# Designing a minibinder against a Roseobacteraceae cupin domain

A tryptophan sits among hydrophobic side chains on the strands of this target, a cupin domain-containing protein from Roseobacteraceae annotated as an (S)-ureidoglycine aminohydrolase. The binder is a 70-residue helical miniprotein with a C-terminal tail. Every structure and change in binding described here comes from computation, not experiment.

Target sequence: MTAAAGQGAFCPQTDIPNPETPMSLLVPLDPSPDFAPKEATAAPERLLEGAPSFKTWELDTALAEAAKWGKIRTGIWEATAGKTISIKGETFEFCHILSGRCEISEDGGETHVFGAGDSFVMKPGFTGSRNTLETVKKIFVIAS

Starting binder: GLLEALQEMLAKLEAQGDQVDSDFIRYLIRKVREANAESYAKVKERFRLFMAAYEARGGQPADPADYFFQ

The two are predicted to dock like this:
Amino acid sequence: MTAAAGQGAFCPQTDIPNPETPMSLLVPLDPSPDFAPKEATAAPERLLEGAPSFKTWELDTALAEAAKWGKIRTGIWEATAGKTISIKGETFEFCHILSGRCEISEDGGETHVFGAGDSFVMKPGFTGSRNTLETVKKIFVIAS
Amino acid sequence: GLLEALQEMLAKLEAQGDQVDSDFIRYLIRKVREANAESYAKVKERFRLFMAAYEARGGQPADPADYFFQ
């Protein structure tokens, strides 16, 4: 249901989703999303320790494909305990840890421990590893 | 040798526009060049695992969405 001020992105709610309805330009992030995540496990060639599994809830994938600055992805991610190789390539990633604990190690550099309330950036060119010590939930923003 | 195989694979992946897999092969090339016997053996095993996954996809480029969150 829309039709209030700011008509652009909303239409009045009907009982059936209408794919031609304009999307809202303000999209709240729910840290406990109510839709199904994309599930994955570690790629074998990138696995270092354990058997971590991943869940990803992407916010507004249509925006990710349409952004004029490149592809911007946002959402919630969870990982269970385990260690993987982390290669960012040309990707920028901002992370804010909502819960859990992990170590991020840069090749040739330092290891940092992050837990609830911590934020960090992995710049393009980052290579190293992520060791999830307690199941991590994070907010991410990825530009590629 | 291993380095030559990695370089050949990188060229193929770059020609396909497969940025995710190219980044991984560049990482392996760097690890081989940091060279000791243990590093070489680990890279060889990672490349074997990579090739198995790549062939399981029919040699198709990696979907970046599958790898952003590894």

Binder helices 2 and 3 lie against the target's short P44–R46 helix and its I85 and I87, while the tail reaches target W77, F140 and I142. Each step mutates the parent, the best binder so far.

## 1. F68Y, Q70M

F68Y with Q70M leaves computed binding about the same, so the parent stays. Y68 gives up the phenylalanine's packing on target R73, I142 and S144. M70 keeps only a backbone hydrogen bond to target R130. The contacts do not explain why these losses are tolerated.

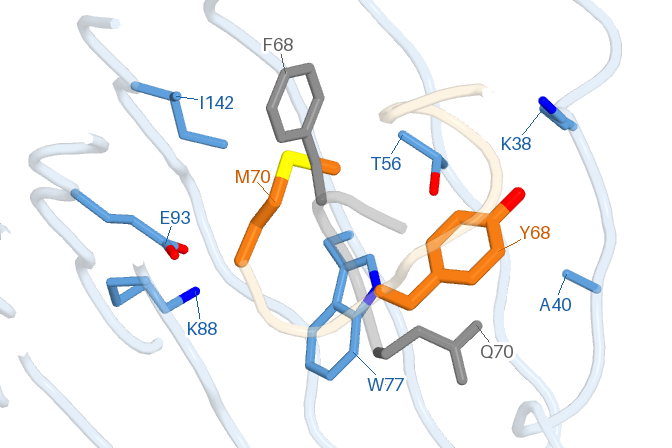
Q70M and F68Y near target T56, W77 and I142, with the old binder overlaid on the new pose (old side chains gray, new orange, target blue). Throughout, dashed lines are the polar contacts of just the one model drawn; the text goes by what most predictions agree on, which may be fewer bonds.

## 2. R30Y, Y67M

R30Y and Y67M make no real difference to predicted binding and are dropped. Methionine takes over the tyrosine's packing on target R46. Y30 loses the hydrogen bond to target T127, and binder K31's salt bridge to target D107 also goes, suggesting neither link is essential here.

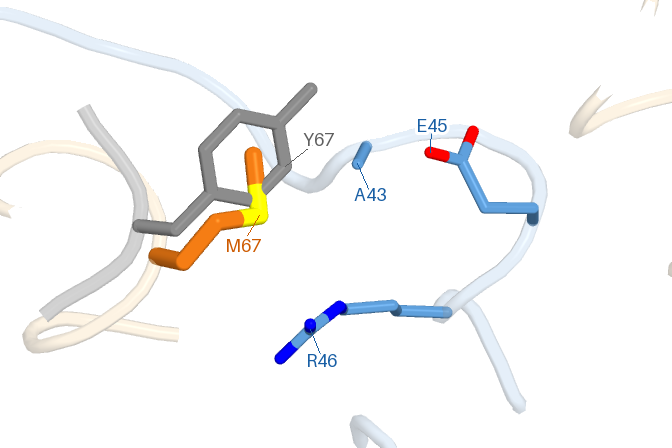
Y67M beside target A43, E45 and R46.

## 3. R46H, L49K

With R46H and L49K, computed binding holds level and the parent remains. Histidine still hydrogen-bonds to the backbone of target E45, though it no longer reaches L47. Lysine packs on target P44 and E45 as leucine did, presumably through its aliphatic stem.

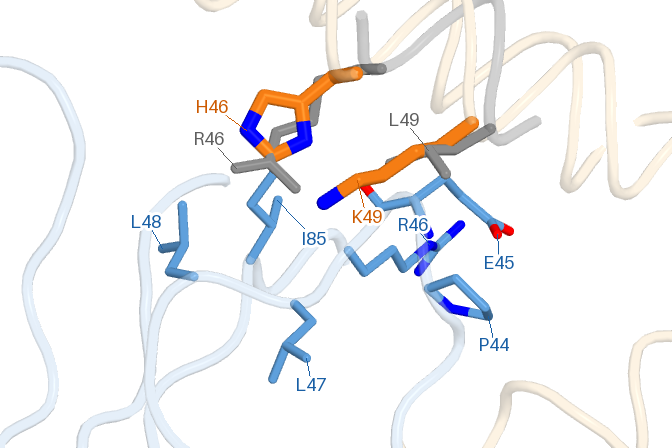
R46H and L49K near target P44, E45, L47 and I85.

## 4. V20A, F24K, F68Y

V20A, F24K and F68Y are predicted to weaken binding and are discarded. F24 packed on target E45, R46 and I87, whereas lysine offers only a salt bridge to E45. That lost packing is the likeliest cause, since V20 made little contact and Y68 keeps its neighbors, adding a hydrogen bond to target S144.

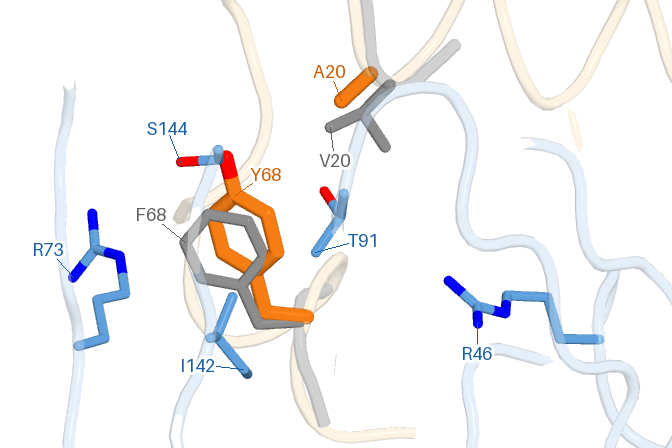
F68Y and V20A with target R46, R73, I142 and S144.

## 5. R46I, A65W

Computed binding scarcely moves with R46I and A65W, and neither is kept. Isoleucine cannot donate the arginine's hydrogen bonds to the target backbone at E45 and L47. Tryptophan adds packing on target E58, R73 and F140, so a gain may be offsetting a loss.

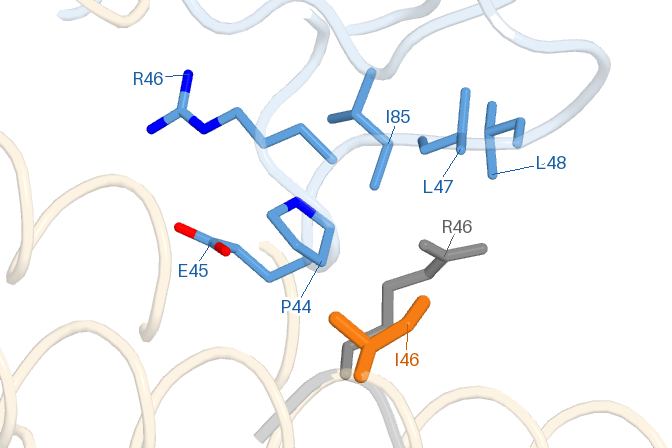
R46I near target E45, L47 and I85.

## 6. R46K, A65E

R46K and A65E are predicted to strengthen binding, and this design becomes the parent. The lysine hydrogen-bonds to the backbone of target P44, E45 and L47, where carbonyl oxygens suit a positive donor. Binder E65, despite lying near target E58, forms a salt bridge with target R73, which alanine only grazed. Either mutation could be responsible.

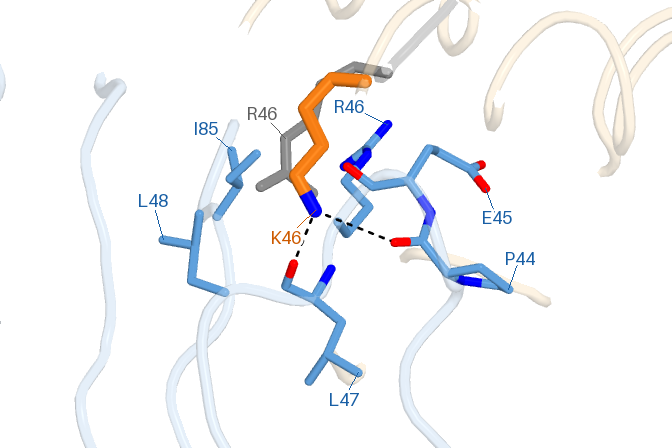
R46K beside target P44, E45 and L47.

## 7. K46V, F50H, F69L

Computed binding goes down with K46V, F50H and F69L, so the parent stands. Valine loses the lysine's hydrogen bonds, while H50 still rests on target E45. Leucine retains packing on target T56, W77, F140 and I142 but loses E58 and R73 and the backbone hydrogen bond to W77. It may fill this surface less well than a ring.

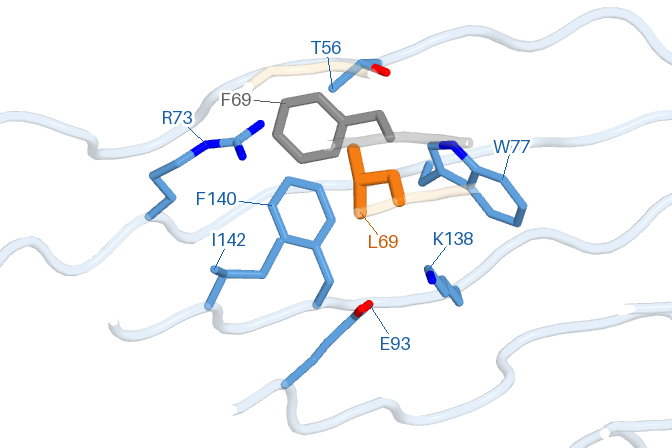
F69L among target T56, W77, F140 and I142.

## 8. Y27L, Y67E

Y27L with Y67E lowers computed binding and is set aside. Leucine stays on target I85 but loses I87. Glutamate trades the tyrosine's packing on target R46 and hydrogen bond to target E45 for a salt bridge with R46. Charge pairing may be a poor substitute for these rings.

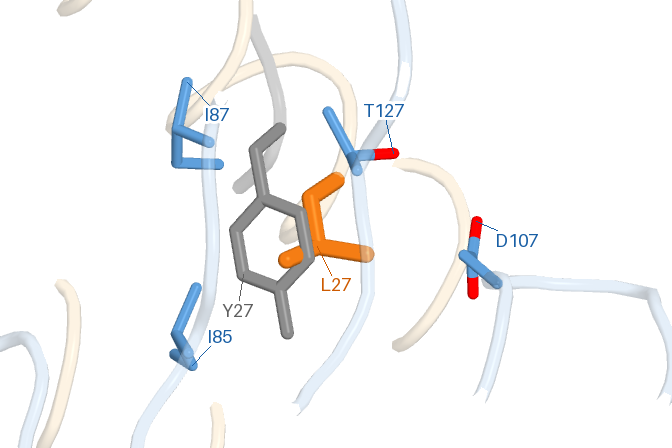
Y27L near target I85, I87 and D107.

## 9. V43I, K46H, F69Y

Computed binding goes up with V43I, K46H and F69Y, giving a new parent. Tyrosine keeps the ring against target T56, F140 and I142 and adds a hydrogen bond to E58, a plausible source of the gain. H46 bonds to the backbone of target E45 and packs on I85. Binder position 43 has no lasting target contact before or after.

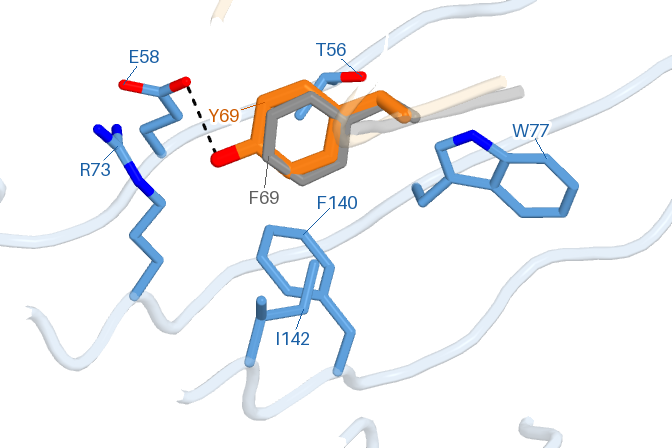
F69Y with target T56, E58, F140 and I142.

## 10. V20P, L49M, E65Q

V20P, L49M and E65Q leave predicted binding essentially unchanged and are not adopted. P20 only brushes the target, and methionine packs where leucine did. Glutamine swaps the salt bridge with target R73 for a hydrogen bond to target K38. It also removes a negative charge near target E58, which may compensate.

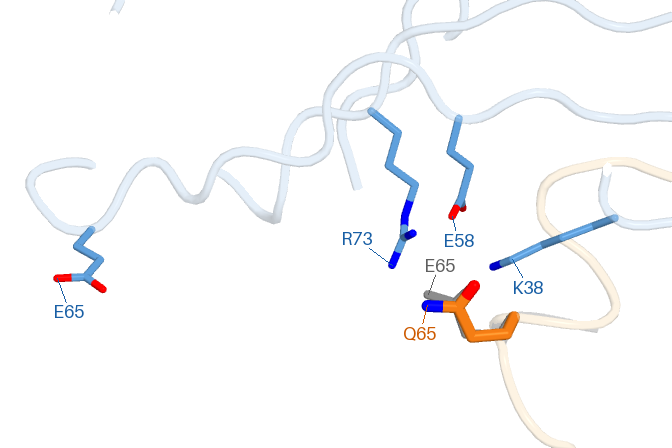
E65Q near target K38, E58 and R73.

## 11. L13V, L49K, F68E

After L13V, L49K and F68E, computed binding is about where it was, as is the choice of parent. Position 13 lies away from the interface, and K49 preserves packing on target P44 and E45. E68 gains a salt bridge with target R73 but loses packing on T91 and S144 and approaches the like-charged E58.

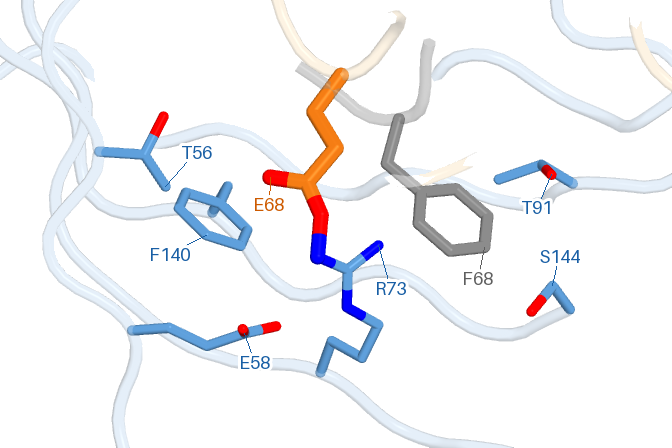
F68E near target E58, R73, T91 and S144.

## 12. H46R, Y67R

H46R and Y67R have no clear effect on computed binding, and both are dropped. Arginine at binder position 46 regains the hydrogen bond to the backbone of target L47. R67 pairs with target E45 but sits close to target R46, so attraction and repulsion may cancel.

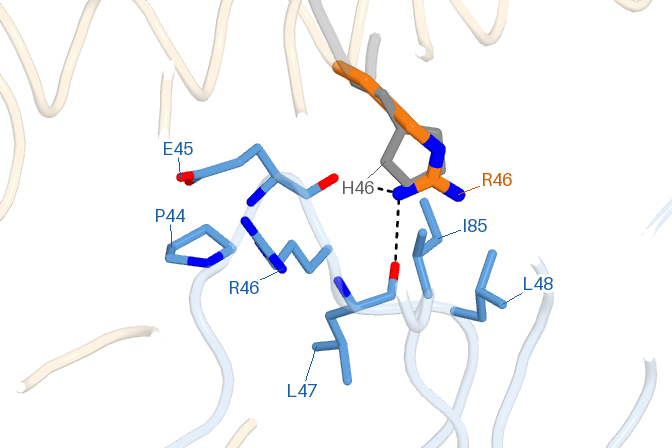
H46R beside target E45, L47 and I85.

## 13. L13V, L49A, F68R

L13V, L49A and F68R are predicted to strengthen binding, and all pass into the parent. V13 makes no lasting target contact, and even alanine packs on target P44 and E45. R68 lies against target R73 despite their shared charge, and loses T91 and S144. Arginines can stack their flat ends, but the contacts offer no clear explanation for the gain.

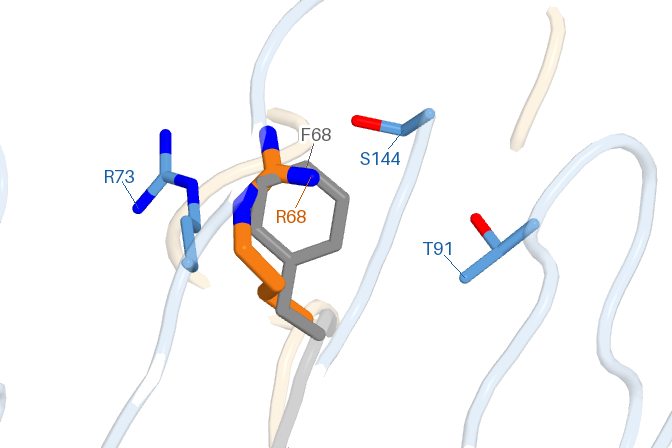
F68R with target R73, T91 and S144.

## 14. H46I, Y69H, Q70N

The combination H46I, Y69H and Q70N sends computed binding down and is rejected. Isoleucine loses the hydrogen bond to the backbone of target E45, and H69 loses target E58 and I142. The shorter N70 no longer bonds to the backbone of target T41 and A43. Any of these losses could contribute.

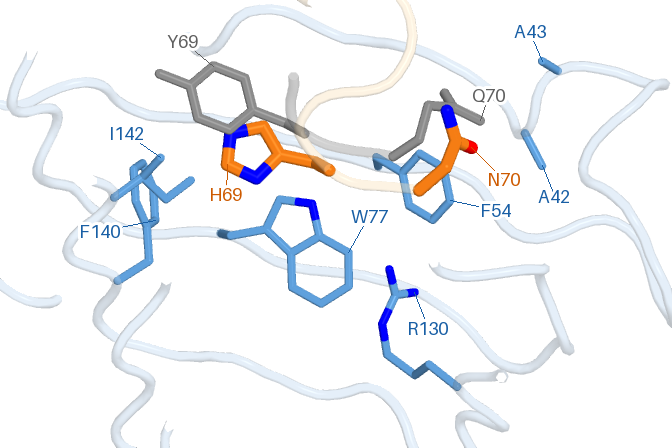
Q70N and Y69H near target A43, F54, W77 and I142.

## 15. Y27K, E65Y, R68E

Computed binding falls sharply with Y27K, E65Y and R68E, leaving the parent in place. K27 pairs with target D107 but loses packing on I87 and T127. Y65 forfeits salt bridges to target K38 and R73, and E68 leaves R73. The whole binder shifts, making the cause hard to assign.

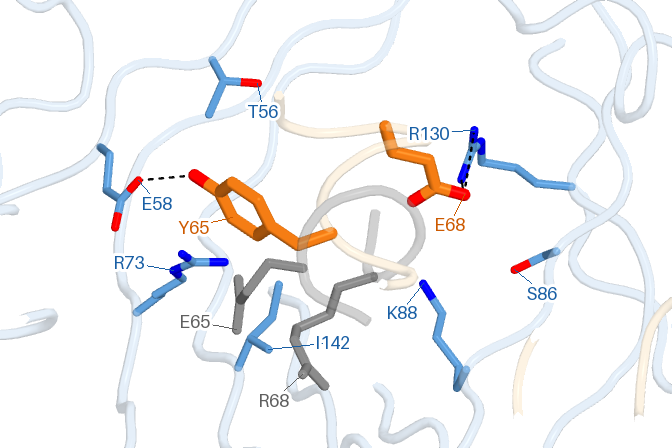
E65Y and R68E near target E58, R73 and I142, with the old binder overlaid on the new pose.

## 16. F24W, F50Y, Y69F

F24W, F50Y and Y69F are predicted to weaken binding and are not retained. W24 keeps the old packing and adds target I85, while Y50 still lies on target E45. F69 lacks the hydroxyl that bonded to target E58. This echoes step 9, although neither step isolates that mutation.

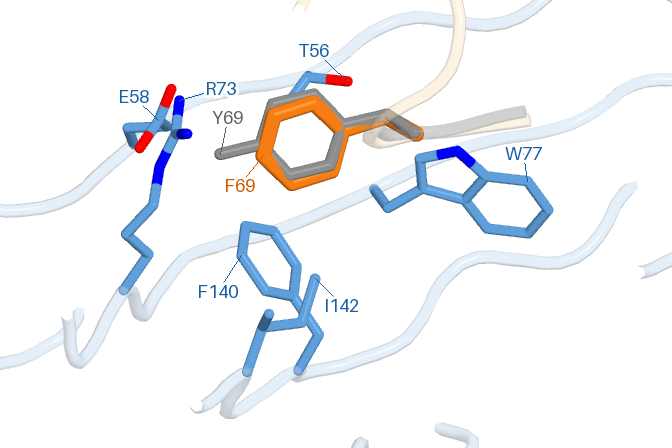
Y69F among target T56, E58, F140 and I142.

## 17. Y27H, K31H, Q70I

With Y27H, K31H and Q70I, computed binding goes down and the parent is unchanged. H27 loses target T127, and H31 loses the salt bridge to target D107. The pose shifts, with I70 settling on target W77, F140 and I142 while binder Y69 loses its hydrogen bond to target E58. The hydrophobic terminus may be competing for the tyrosine's place.

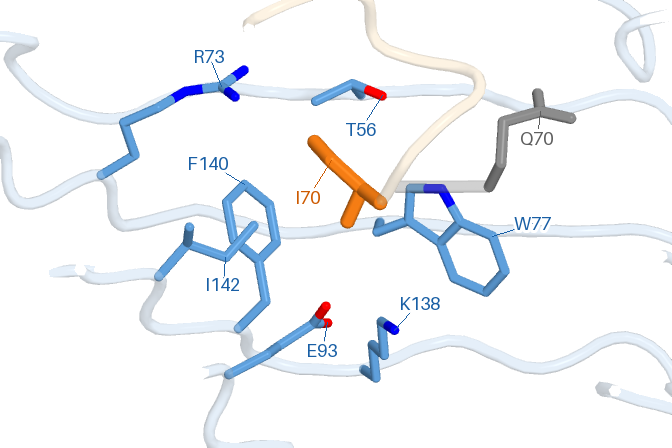
Q70I near target W77, F140 and I142, with the old binder overlaid on the new pose.

## 18. K31L, A49M, R68K

K31L, A49M and R68K are predicted to weaken binding greatly and are discarded. Leucine gives up the salt bridge to target D107, while M49 keeps the same packing partners. K68 pairs with target E58 but sits near the positive K38 and R73. These changes do not readily account for so large a drop.

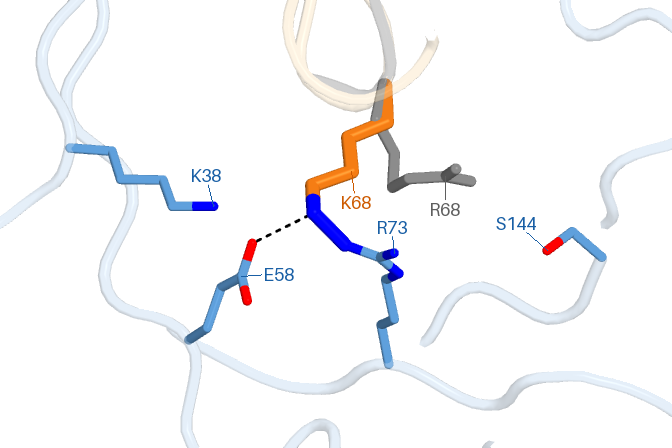
R68K among target K38, E58 and R73.

## What the predictions favor

The best design comes from step 13 and carries L13V, V43I, R46H, L49A, A65E, F68R and F69Y. Its computed binding is far stronger than that of the start, and its interface is modelled with confidence.

Final binder: GLLEALQEMLAKVEAQGDQVDSDFIRYLIRKVREANAESYAKIKEHFRAFMAAYEARGGQPADPEDYRYQ

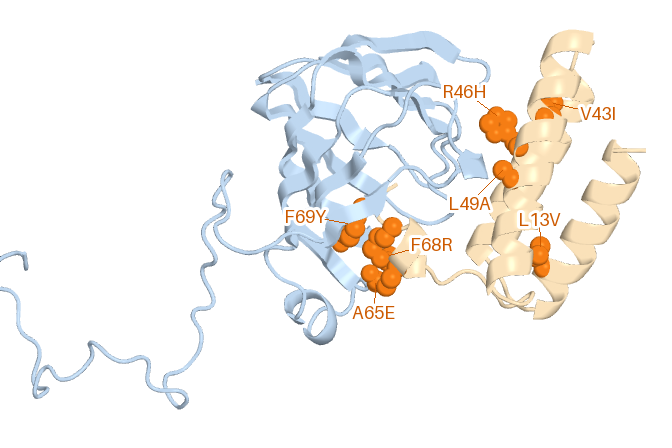
The final complex, with the target pale blue, the binder pale orange and side chains that differ from the start as orange spheres.

Because mutations came in groups, preferences at single positions are inferences. In the binder's tail, the predictions favor tyrosine at 69, packing on target T56, F140 and I142 and hydrogen-bonding to E58. Q70 suits the target backbone at T41 and A43, and E65 pairs with target K38 and R73, though glutamine is tolerated at 65. The best design has arginine at 68, and lysine should not be assumed equivalent.

On the binder's helices, the predictions favor F24 and Y27 over the target patch around I85 and I87, K31 facing target D107, and a hydrogen-bond donor at 46 for the backbone of target E45. Position 49 accepts both small and long side chains.

Avoid trading the rings at 24 and 27 for charged or smaller residues, shrinking the ring at 69, or putting isoleucine at 70. Each change appears only in designs with weaker predicted binding, even where it creates a new salt bridge.